# Tuning a nanobody against an HPt domain

The target is an HPt domain-containing protein from Eubacteriales, and the sequence used may be just one domain of it. The binding site is a mostly helical surface of hydrophobic and charged side chains.

Target sequence: MSRITDELSKYGCDMNTTLERFLGDEDFYEKCLIEMLGDSSFRELGEALEQKNVKAAFESAHTLKGLAANMGLDSMLDIVVELVEPLRNGMIDGLSPTYERLIAEKKTYDNIVNG

Starting nanobody: EVQLVESGGGLVKPGGSLRLSCAASGFPISNEIMAWFRQAPGKEREFVSAILSSGSAYYADSVKGRFTISRDNAKNSLYLQMNSLRAEDTAVYYCAAMLTIPDDDENKLVMVWGQGTLVTVSS

Predicted starting complex, target first:
Amino acid sequence: MSRITDELSKYGCDMNTTLERFLGDEDFYEKCLIEMLGDSSFRELGEALEQKNVKAAFESAHTLKGLAANMGLDSMLDIVVELVEPLRNGMIDGLSPTYERLIAEKKTYDNIVNG
Amino acid sequence: EVQLVESGGGLVKPGGSLRLSCAASGFPISNEIMAWFRQAPGKEREFVSAILSSGSAYYADSVKGRFTISRDNAKNSLYLQMNSLRAEDTAVYYCAAMLTIPDDDENKLVMVWGQGTLVTVSS
Repeated sequence: MSRITDELSKYGCDMNTTLERFLGDEDFYEKCLIEMLGDSSFRELGEALEQKNVKAAFESAHTLKGLAANMGLDSMLDIVVELVEPLRNGMIDGLSPTYERLIAEKKTYDNIVNG
Repeated sequence: EVQLVESGGGLVKPGGSLRLSCAASGFPISNEIMAWFRQAPGKEREFVSAILSSGSAYYADSVKGRFTISRDNAKNSLYLQMNSLRAEDTAVYYCAAMLTIPDDDENKLVMVWGQGTLVTVSS
């Protein structure tokens, strides 16, 4: 395993299952991960929450859910689900603390990729 | 039902150019991670390039600056423009799609491959 894959495994990600989706190609996976961590939906979700725009917030959170699931970022996925479910039901108040947890978790993954 | 078909391979001299096409059927490519891989004789399949739904493109170091990935959502097709070709680019080139398969709890990723198109760079 590469450095990034090893660090993700130590952080709790199921990298064996995740890499099967990428046919065991760690280089391909890592390039996709770098692109996912730079997705504009992280910023757009924050903007939508601040504006109380439920539709835009749901769309951004749903995009991030798919990205986290596809890349096997389990801790991020758990946090995003906490955003997606209220937003699906039109509930947007009180989500800023959860968004802050998401951004902190993103930073942790950024550090693993860059480290 | 789901199918990827590559075309555009052939024989080209070093320094030349080729454009590979990959026609997708059975799914829209617009929201999928699409990629090109290649396999040279006696070697394992290796990553060449990928494009995300956002249009962000990524390249292996060996092809960066020479190859350009793109897609045309209206034609449901993926392309690889290969310039400044070298003998080391000789390989079978495969189109690949990472499809999201719906599931009750969460979606699952599946990799779909084309049959490949041969690119030979030789004097």

Numbering runs sequentially along each chain, without an antibody scheme. One part of the site surrounds target F28 and includes L23, K31, C32 and E35. The other includes target H62, K65, A69, N70 and R88.

The structures and binding effects described here, however plausible, were computed and not measured. Each candidate was made from the current lead, the best design up to that point, and compared with it.

## K108R

Binder K108, in CDR3, had no stable contact with the target. K108R was worth a look, because it improved predicted binding, and this candidate became the current lead.

The arginine only grazed target N70. Elsewhere, binder I33 reached target F28, binder L52 reached target K31, and binder S54 gained a backbone hydrogen bond to target E35, while binder L109 lost target F22. The benefit may therefore have come from how the whole nanobody settled.

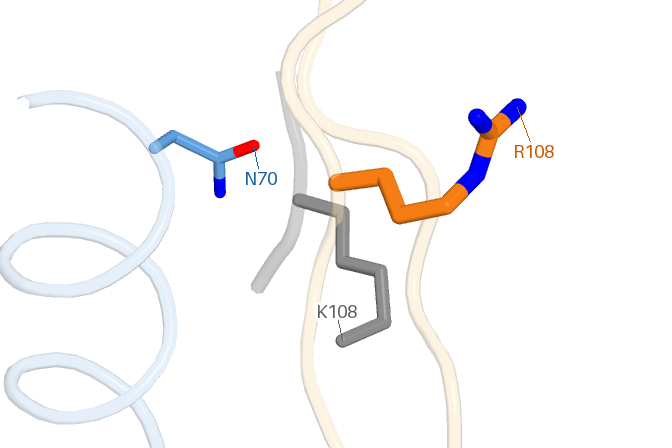
K108R beside target N70, with the old binder laid onto the new pose (old side chain gray, new one orange, target residues blue). The close-ups each come from a single predicted structure, whose polar contacts are dashed; the text counts only contacts that most of the models share.

## D103T

Binder D103, in CDR3, made a backbone hydrogen bond to target H62. The D103T mutation severely compromised predicted affinity and was dropped.

The candidate could not be placed reliably on the target. A backbone bond needs no particular side chain, but β-branched threonine may have distorted the loop that presented it.

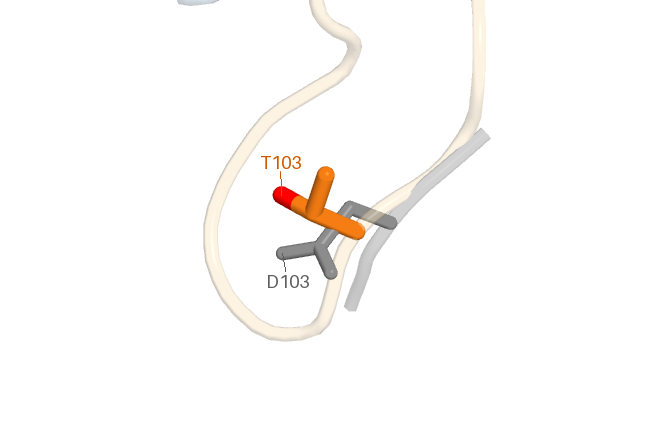
D103T, with no target residue close enough to be drawn.

## R108H

Binder R108 lay in light contact with target N70. In the presence of R108H, modelled binding appeared greatly diminished, so arginine stayed.

Histidine still grazed target N70, but binder D105 lost its salt bridge to target K65, binder D104 its backbone hydrogen bond to target H62, and binder L52 its contact with target K31. A long, positive side chain here may support the surrounding loop better than a short, mostly neutral ring.

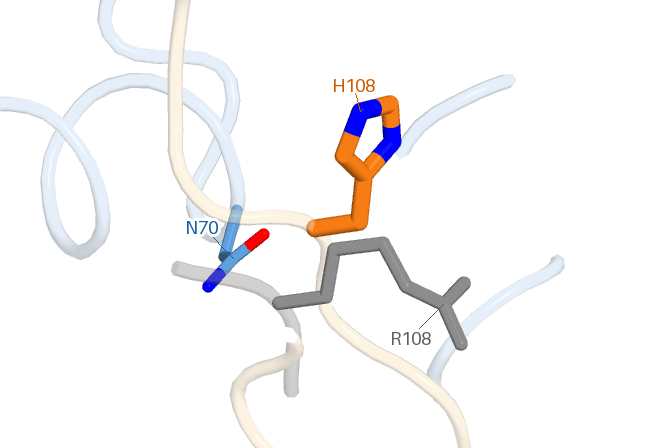
R108H beside target N70.

## A35Y/E106H

Binder A35, in CDR1, rested against target F28, and binder E106, in CDR3, against target K65 and A69. Introduced into the binder, A35Y/E106H gave a predicted affinity that was badly compromised, and neither substitution was kept.

No dependable binding geometry emerged. Tyrosine may have been too large for the space that alanine occupied, but its effect could not be separated from that of the histidine.

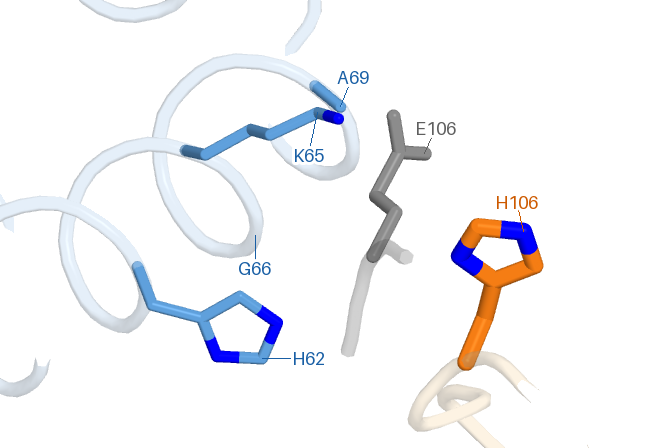
E106H near target H62, K65, G66 and A69, with the variant laid onto the earlier design's pose.

## S54G/L109I

Binder S54, in CDR2, made backbone and side-chain hydrogen bonds to target E35. Binder L109, in CDR3, leaned on target N70 and made a backbone hydrogen bond to it. The model said that S54G/L109I greatly weakened the interface, and the pair was dropped.

The binder's position became uncertain. Glycine removes a hydroxyl and adds flexibility, while isoleucine moves a branch next to the backbone. Either could have been responsible.

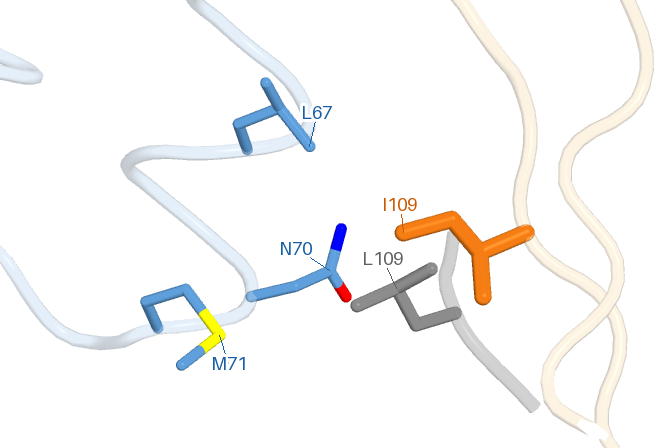
L109I near target L67, N70 and M71, with the variant laid onto the earlier design's pose.

## E106L

Binder E106 lay against target K65 and A69. E106L merited attention, because it improved computed binding, and it joined the current lead.

Leucine touched the same residues. Glutamate might seem the natural partner for lysine, but the lysine's hydrocarbon stem and the alanine's methyl group offer a nonpolar surface, which probably suited leucine better.

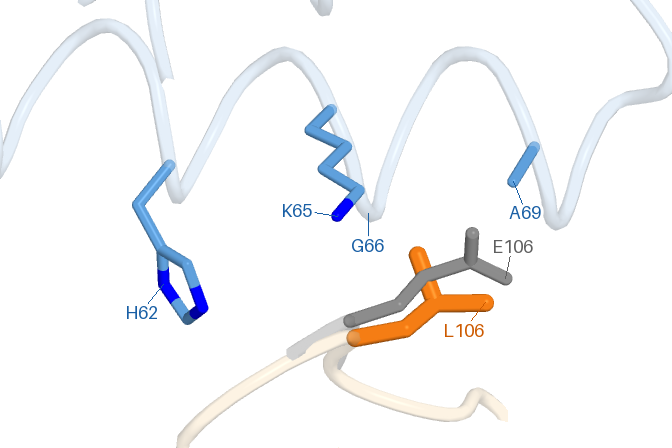
E106L among target H62, K65, G66 and A69.

## N107D

Binder N107, in CDR3, made a backbone hydrogen bond to target N70. The N107D mutation reduced predicted affinity and was not kept.

The bond survived, so the contacts did not explain the loss. Aspartate is similar in shape, but its charge or its lack of a side-chain hydrogen-bond donor may have been costly.

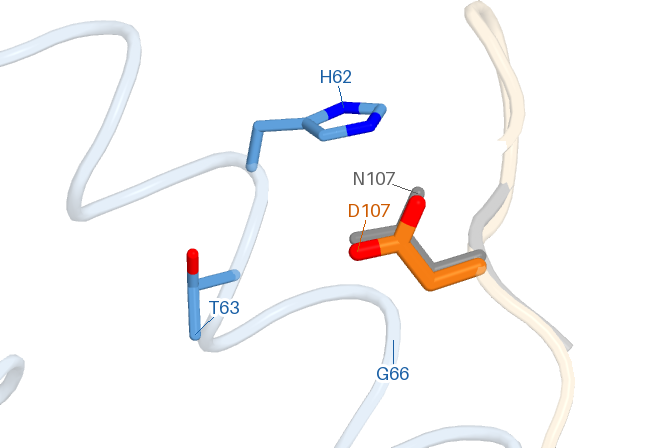
N107D near target H62, T63 and G66.

## D104H

Binder D104, in CDR3, made backbone hydrogen bonds to target H62 and R88. With D104H present, predicted binding appeared essentially unaffected, and the current lead stood.

Histidine made the same bonds, suggesting that the main chain mattered more here than side-chain charge.

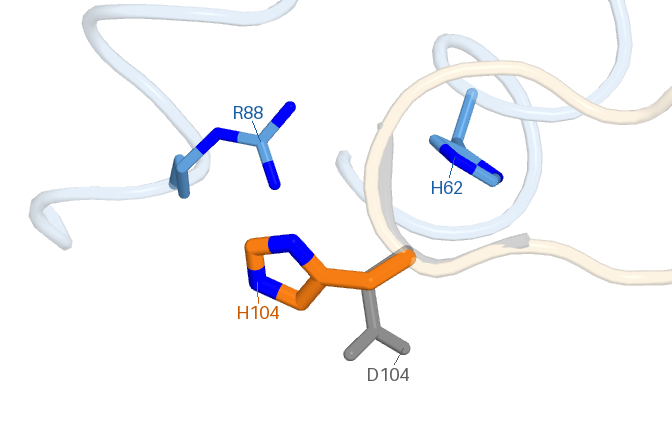
D104H beside target H62 and R88.

## L106F

Binder L106 covered target K65 and A69. Placed in the binder, L106F gave a computed affinity that was roughly conserved, so leucine remained.

The ring kept both partners and added target G66, while binder S53 lost a hydrogen bond to target E35. The patch seemed to accept either hydrophobic residue without rewarding extra size.

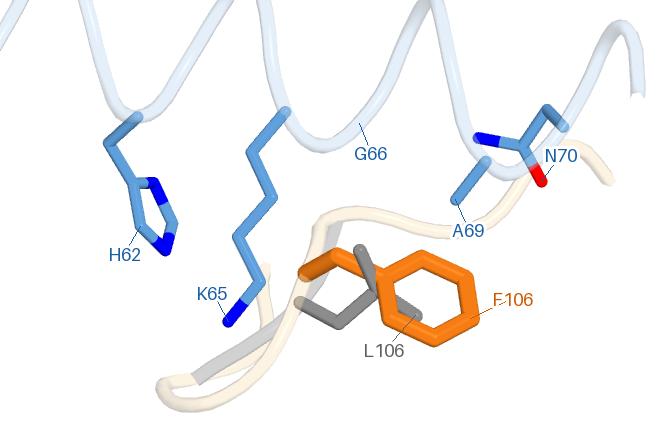
L106F among target H62, K65, G66, A69 and N70.

## L52F

Binder L52, in CDR2, sat against target K31 and E35. According to the model, L52F strengthened the interface, and it was carried forward.

Phenylalanine kept those contacts and reached target C32, and binder Y58 gained a hydrogen bond to target E35. Binder I33 lost target C32, and binder S53 lost its hydrogen bonds to target E35. The broader ring probably covered this stretch of helix well enough to outweigh the losses.

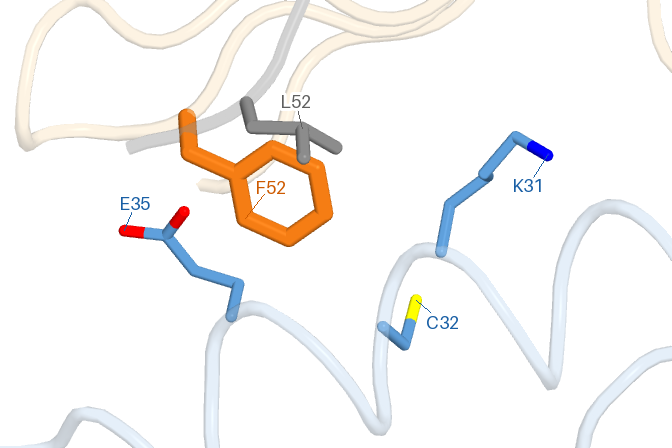
L52F against target K31, C32 and E35.

## L109Q/M111S

Binder L109 held target N70 through close contact and a backbone hydrogen bond, while binder M111, also in CDR3, touched target F28. L109Q/M111S was notable because it sharply impaired predicted binding. It was discarded.

The binder shifted, leaving both new residues just brushing target R21, with the glutamine also grazing target N70. Binder A50 gained target F28, but binder F47 lost target D25 and D27, and binder Y58 lost its hydrogen bond to target E35. Making both side chains polar probably removed hydrophobic support, though the share of each was unknown.

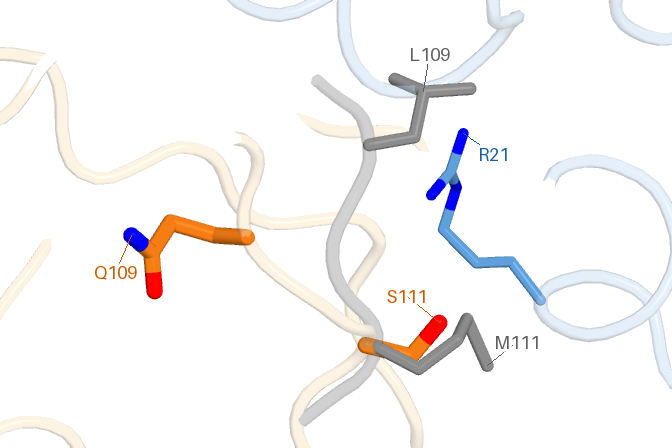
L109Q/M111S near target R21, with the old binder laid onto the new pose.

## M98L

Binder M98, in CDR3, contacted target F22 and F28. The M98L mutation left predicted affinity about the same, and the current lead was unchanged.

Leucine retained only target F28, which suggested that the contact with target F22 contributed little.

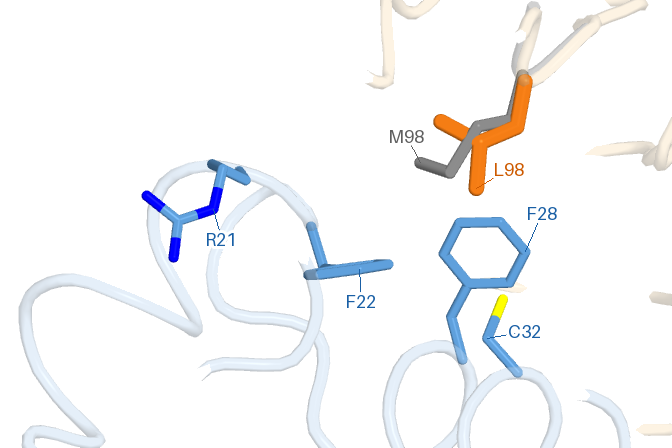
M98L among target R21, F22, F28 and C32.

## S54K/Y59F

In CDR2, binder S54 hydrogen-bonded to target E35, and binder Y59 skimmed target K31. In the presence of S54K/Y59F, modelled binding appeared largely unaffected, and the pair was not adopted.

Lysine made only glancing contact with target E35 and G38, forming no salt bridge, and phenylalanine still skimmed target K31. The serine's hydrogen bond seemed dispensable, at least in this pairing.

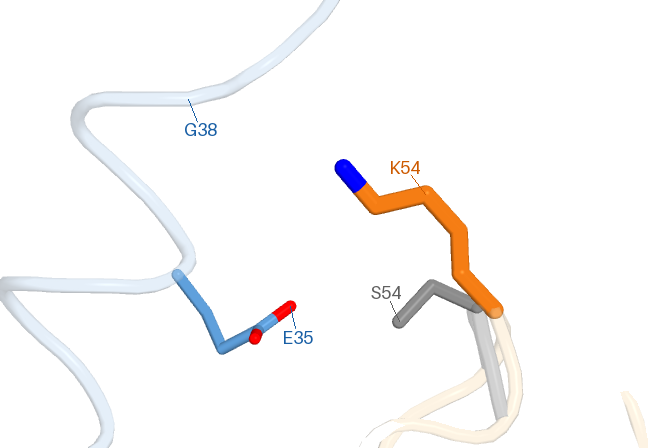
S54K near target E35 and G38.

## M111W

Binder M111 rested on target F28. Introduced into the binder, M111W gave a lower predicted affinity, so methionine stayed.

Tryptophan touched target L23 and F28 and hydrogen-bonded to the backbone of target R21. Binder L109 gained target F22 but lost its backbone hydrogen bond to target N70, and binder F47 lost target D27. The bulky ring may have won its contacts by displacing more useful ones.

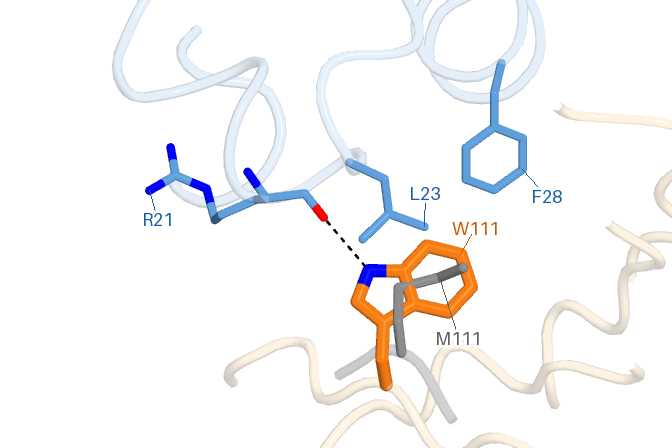
M111W beside target R21, L23 and F28.

## N107Y

Binder N107 was linked to target N70 by a backbone hydrogen bond. The model said that N107Y weakened the interface severely, and it was rejected.

Tyrosine kept that bond and pressed against target H62, but binder D103 and D104 lost their backbone bonds to target H62 and R88, respectively. Binder D105 gained a salt bridge to target R88, yet like charges also drew together: binder D105 with target E85, and binder R108 with target R21. The large ring probably pushed CDR3 out of its preferred fit.

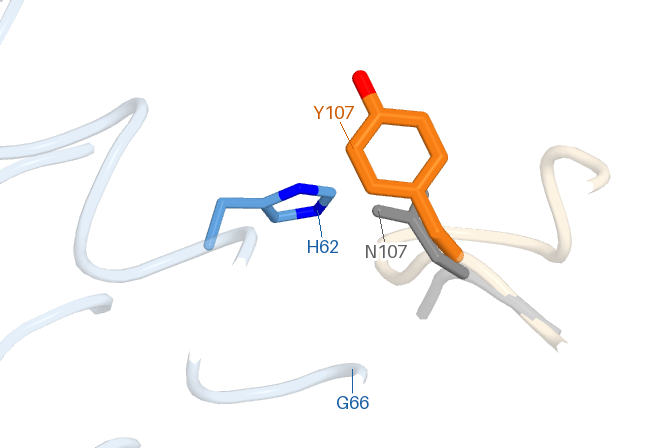
N107Y beside target H62 and G66.

## I33V/M98L

Binder I33, in CDR1, touched target F28, and binder M98 touched target F22 and F28. I33V/M98L was worth a look, because it improved predicted binding, and both substitutions entered the current lead.

Both new residues contacted target F28. Since M98L alone had been neutral in the same lead, the gain pointed to I33V, by itself or together with the leucine. Valine added no contact, but its smaller size may have eased the fit around the ring.

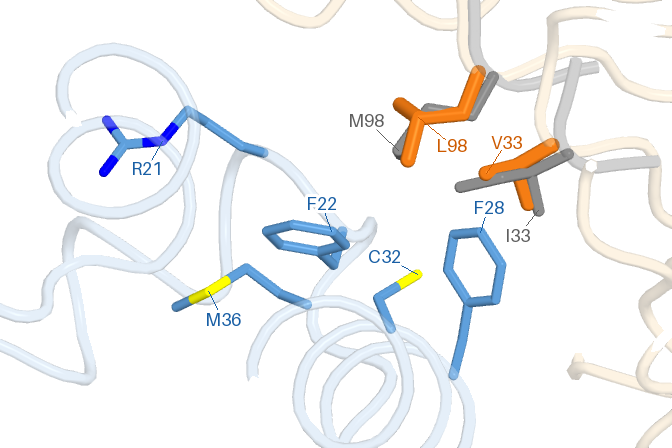
I33V/M98L among target R21, F22, F28, C32 and M36.

## D104H/L106Q

Binder D104 made a backbone hydrogen bond to target R88, and binder L106 lay on target K65 and A69. The D104H/L106Q double mutation compromised predicted affinity and was dropped.

Histidine made backbone bonds to target H62 and R88, and glutamine kept the leucine's partners. D104H had been neutral in an earlier lead, so the likelier cause was a polar residue returning to position 106.

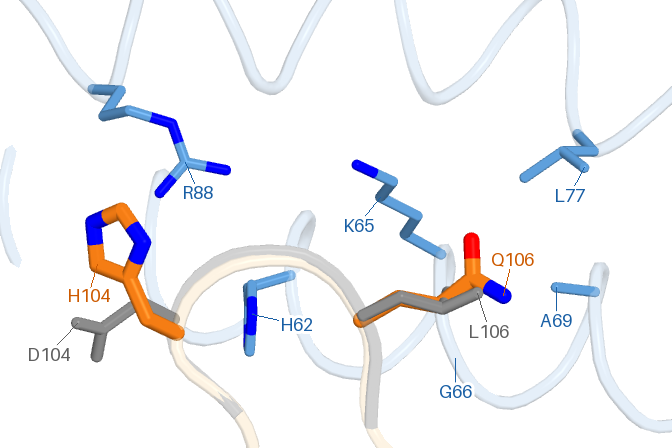
D104H/L106Q among target H62, K65, G66, A69, L77 and R88.

## The resulting design

The best design overall carried I33V/L52F/M98L/E106L/K108R. Its predicted binding ranked far above that of the start, and its interface was modelled with confidence.

Final sequence: EVQLVESGGGLVKPGGSLRLSCAASGFPISNEVMAWFRQAPGKEREFVSAIFSSGSAYYADSVKGRFTISRDNAKNSLYLQMNSLRAEDTAVYYCAALLTIPDDDLNRLVMVWGQGTLVTVSS

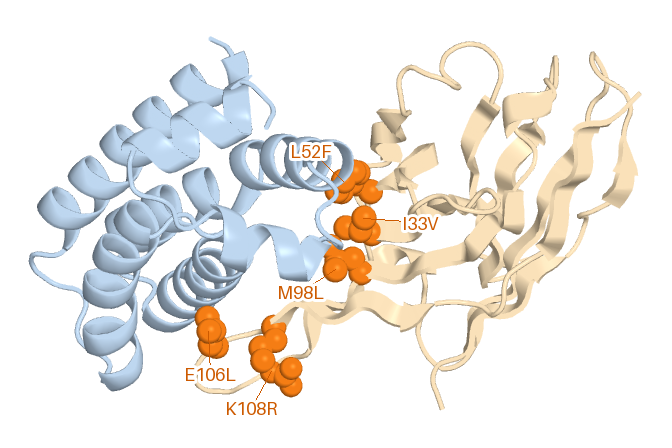
The final complex, with the target pale blue, the binder pale orange and side chains that differ from the start as orange spheres.

## What this target wants from a binder

The predictions favored a snug hydrophobic cradle for target F28, formed by binder V33, L98 and M111 with framework F37 and F47, while binder W113 covered target L23. Along target K31, C32 and E35, they favored an aromatic residue at binder position 52, accompanied by hydrogen bonds from binder S54, S56 and Y58 to the glutamate.

Across the rest of the site, binder positions 103, 104, 105, 107 and 109 made backbone hydrogen bonds to target H62, R88, K65 and N70, and binder D105 formed a salt bridge with target K65. In this loop the predictions favored aspartate at 103, leucine or phenylalanine at 106, asparagine at 107 and arginine at 108, while 104 tolerated histidine.

They disfavored threonine at binder position 103, polar residues at 106, aspartate or tyrosine at 107, histidine at 108 and tryptophan at 111. A35Y/E106H, S54G/L109I and L109Q/M111S were disfavored as pairs. Extra contacts did not improve predicted binding when they came at the expense of CDR3's backbone hydrogen bonds.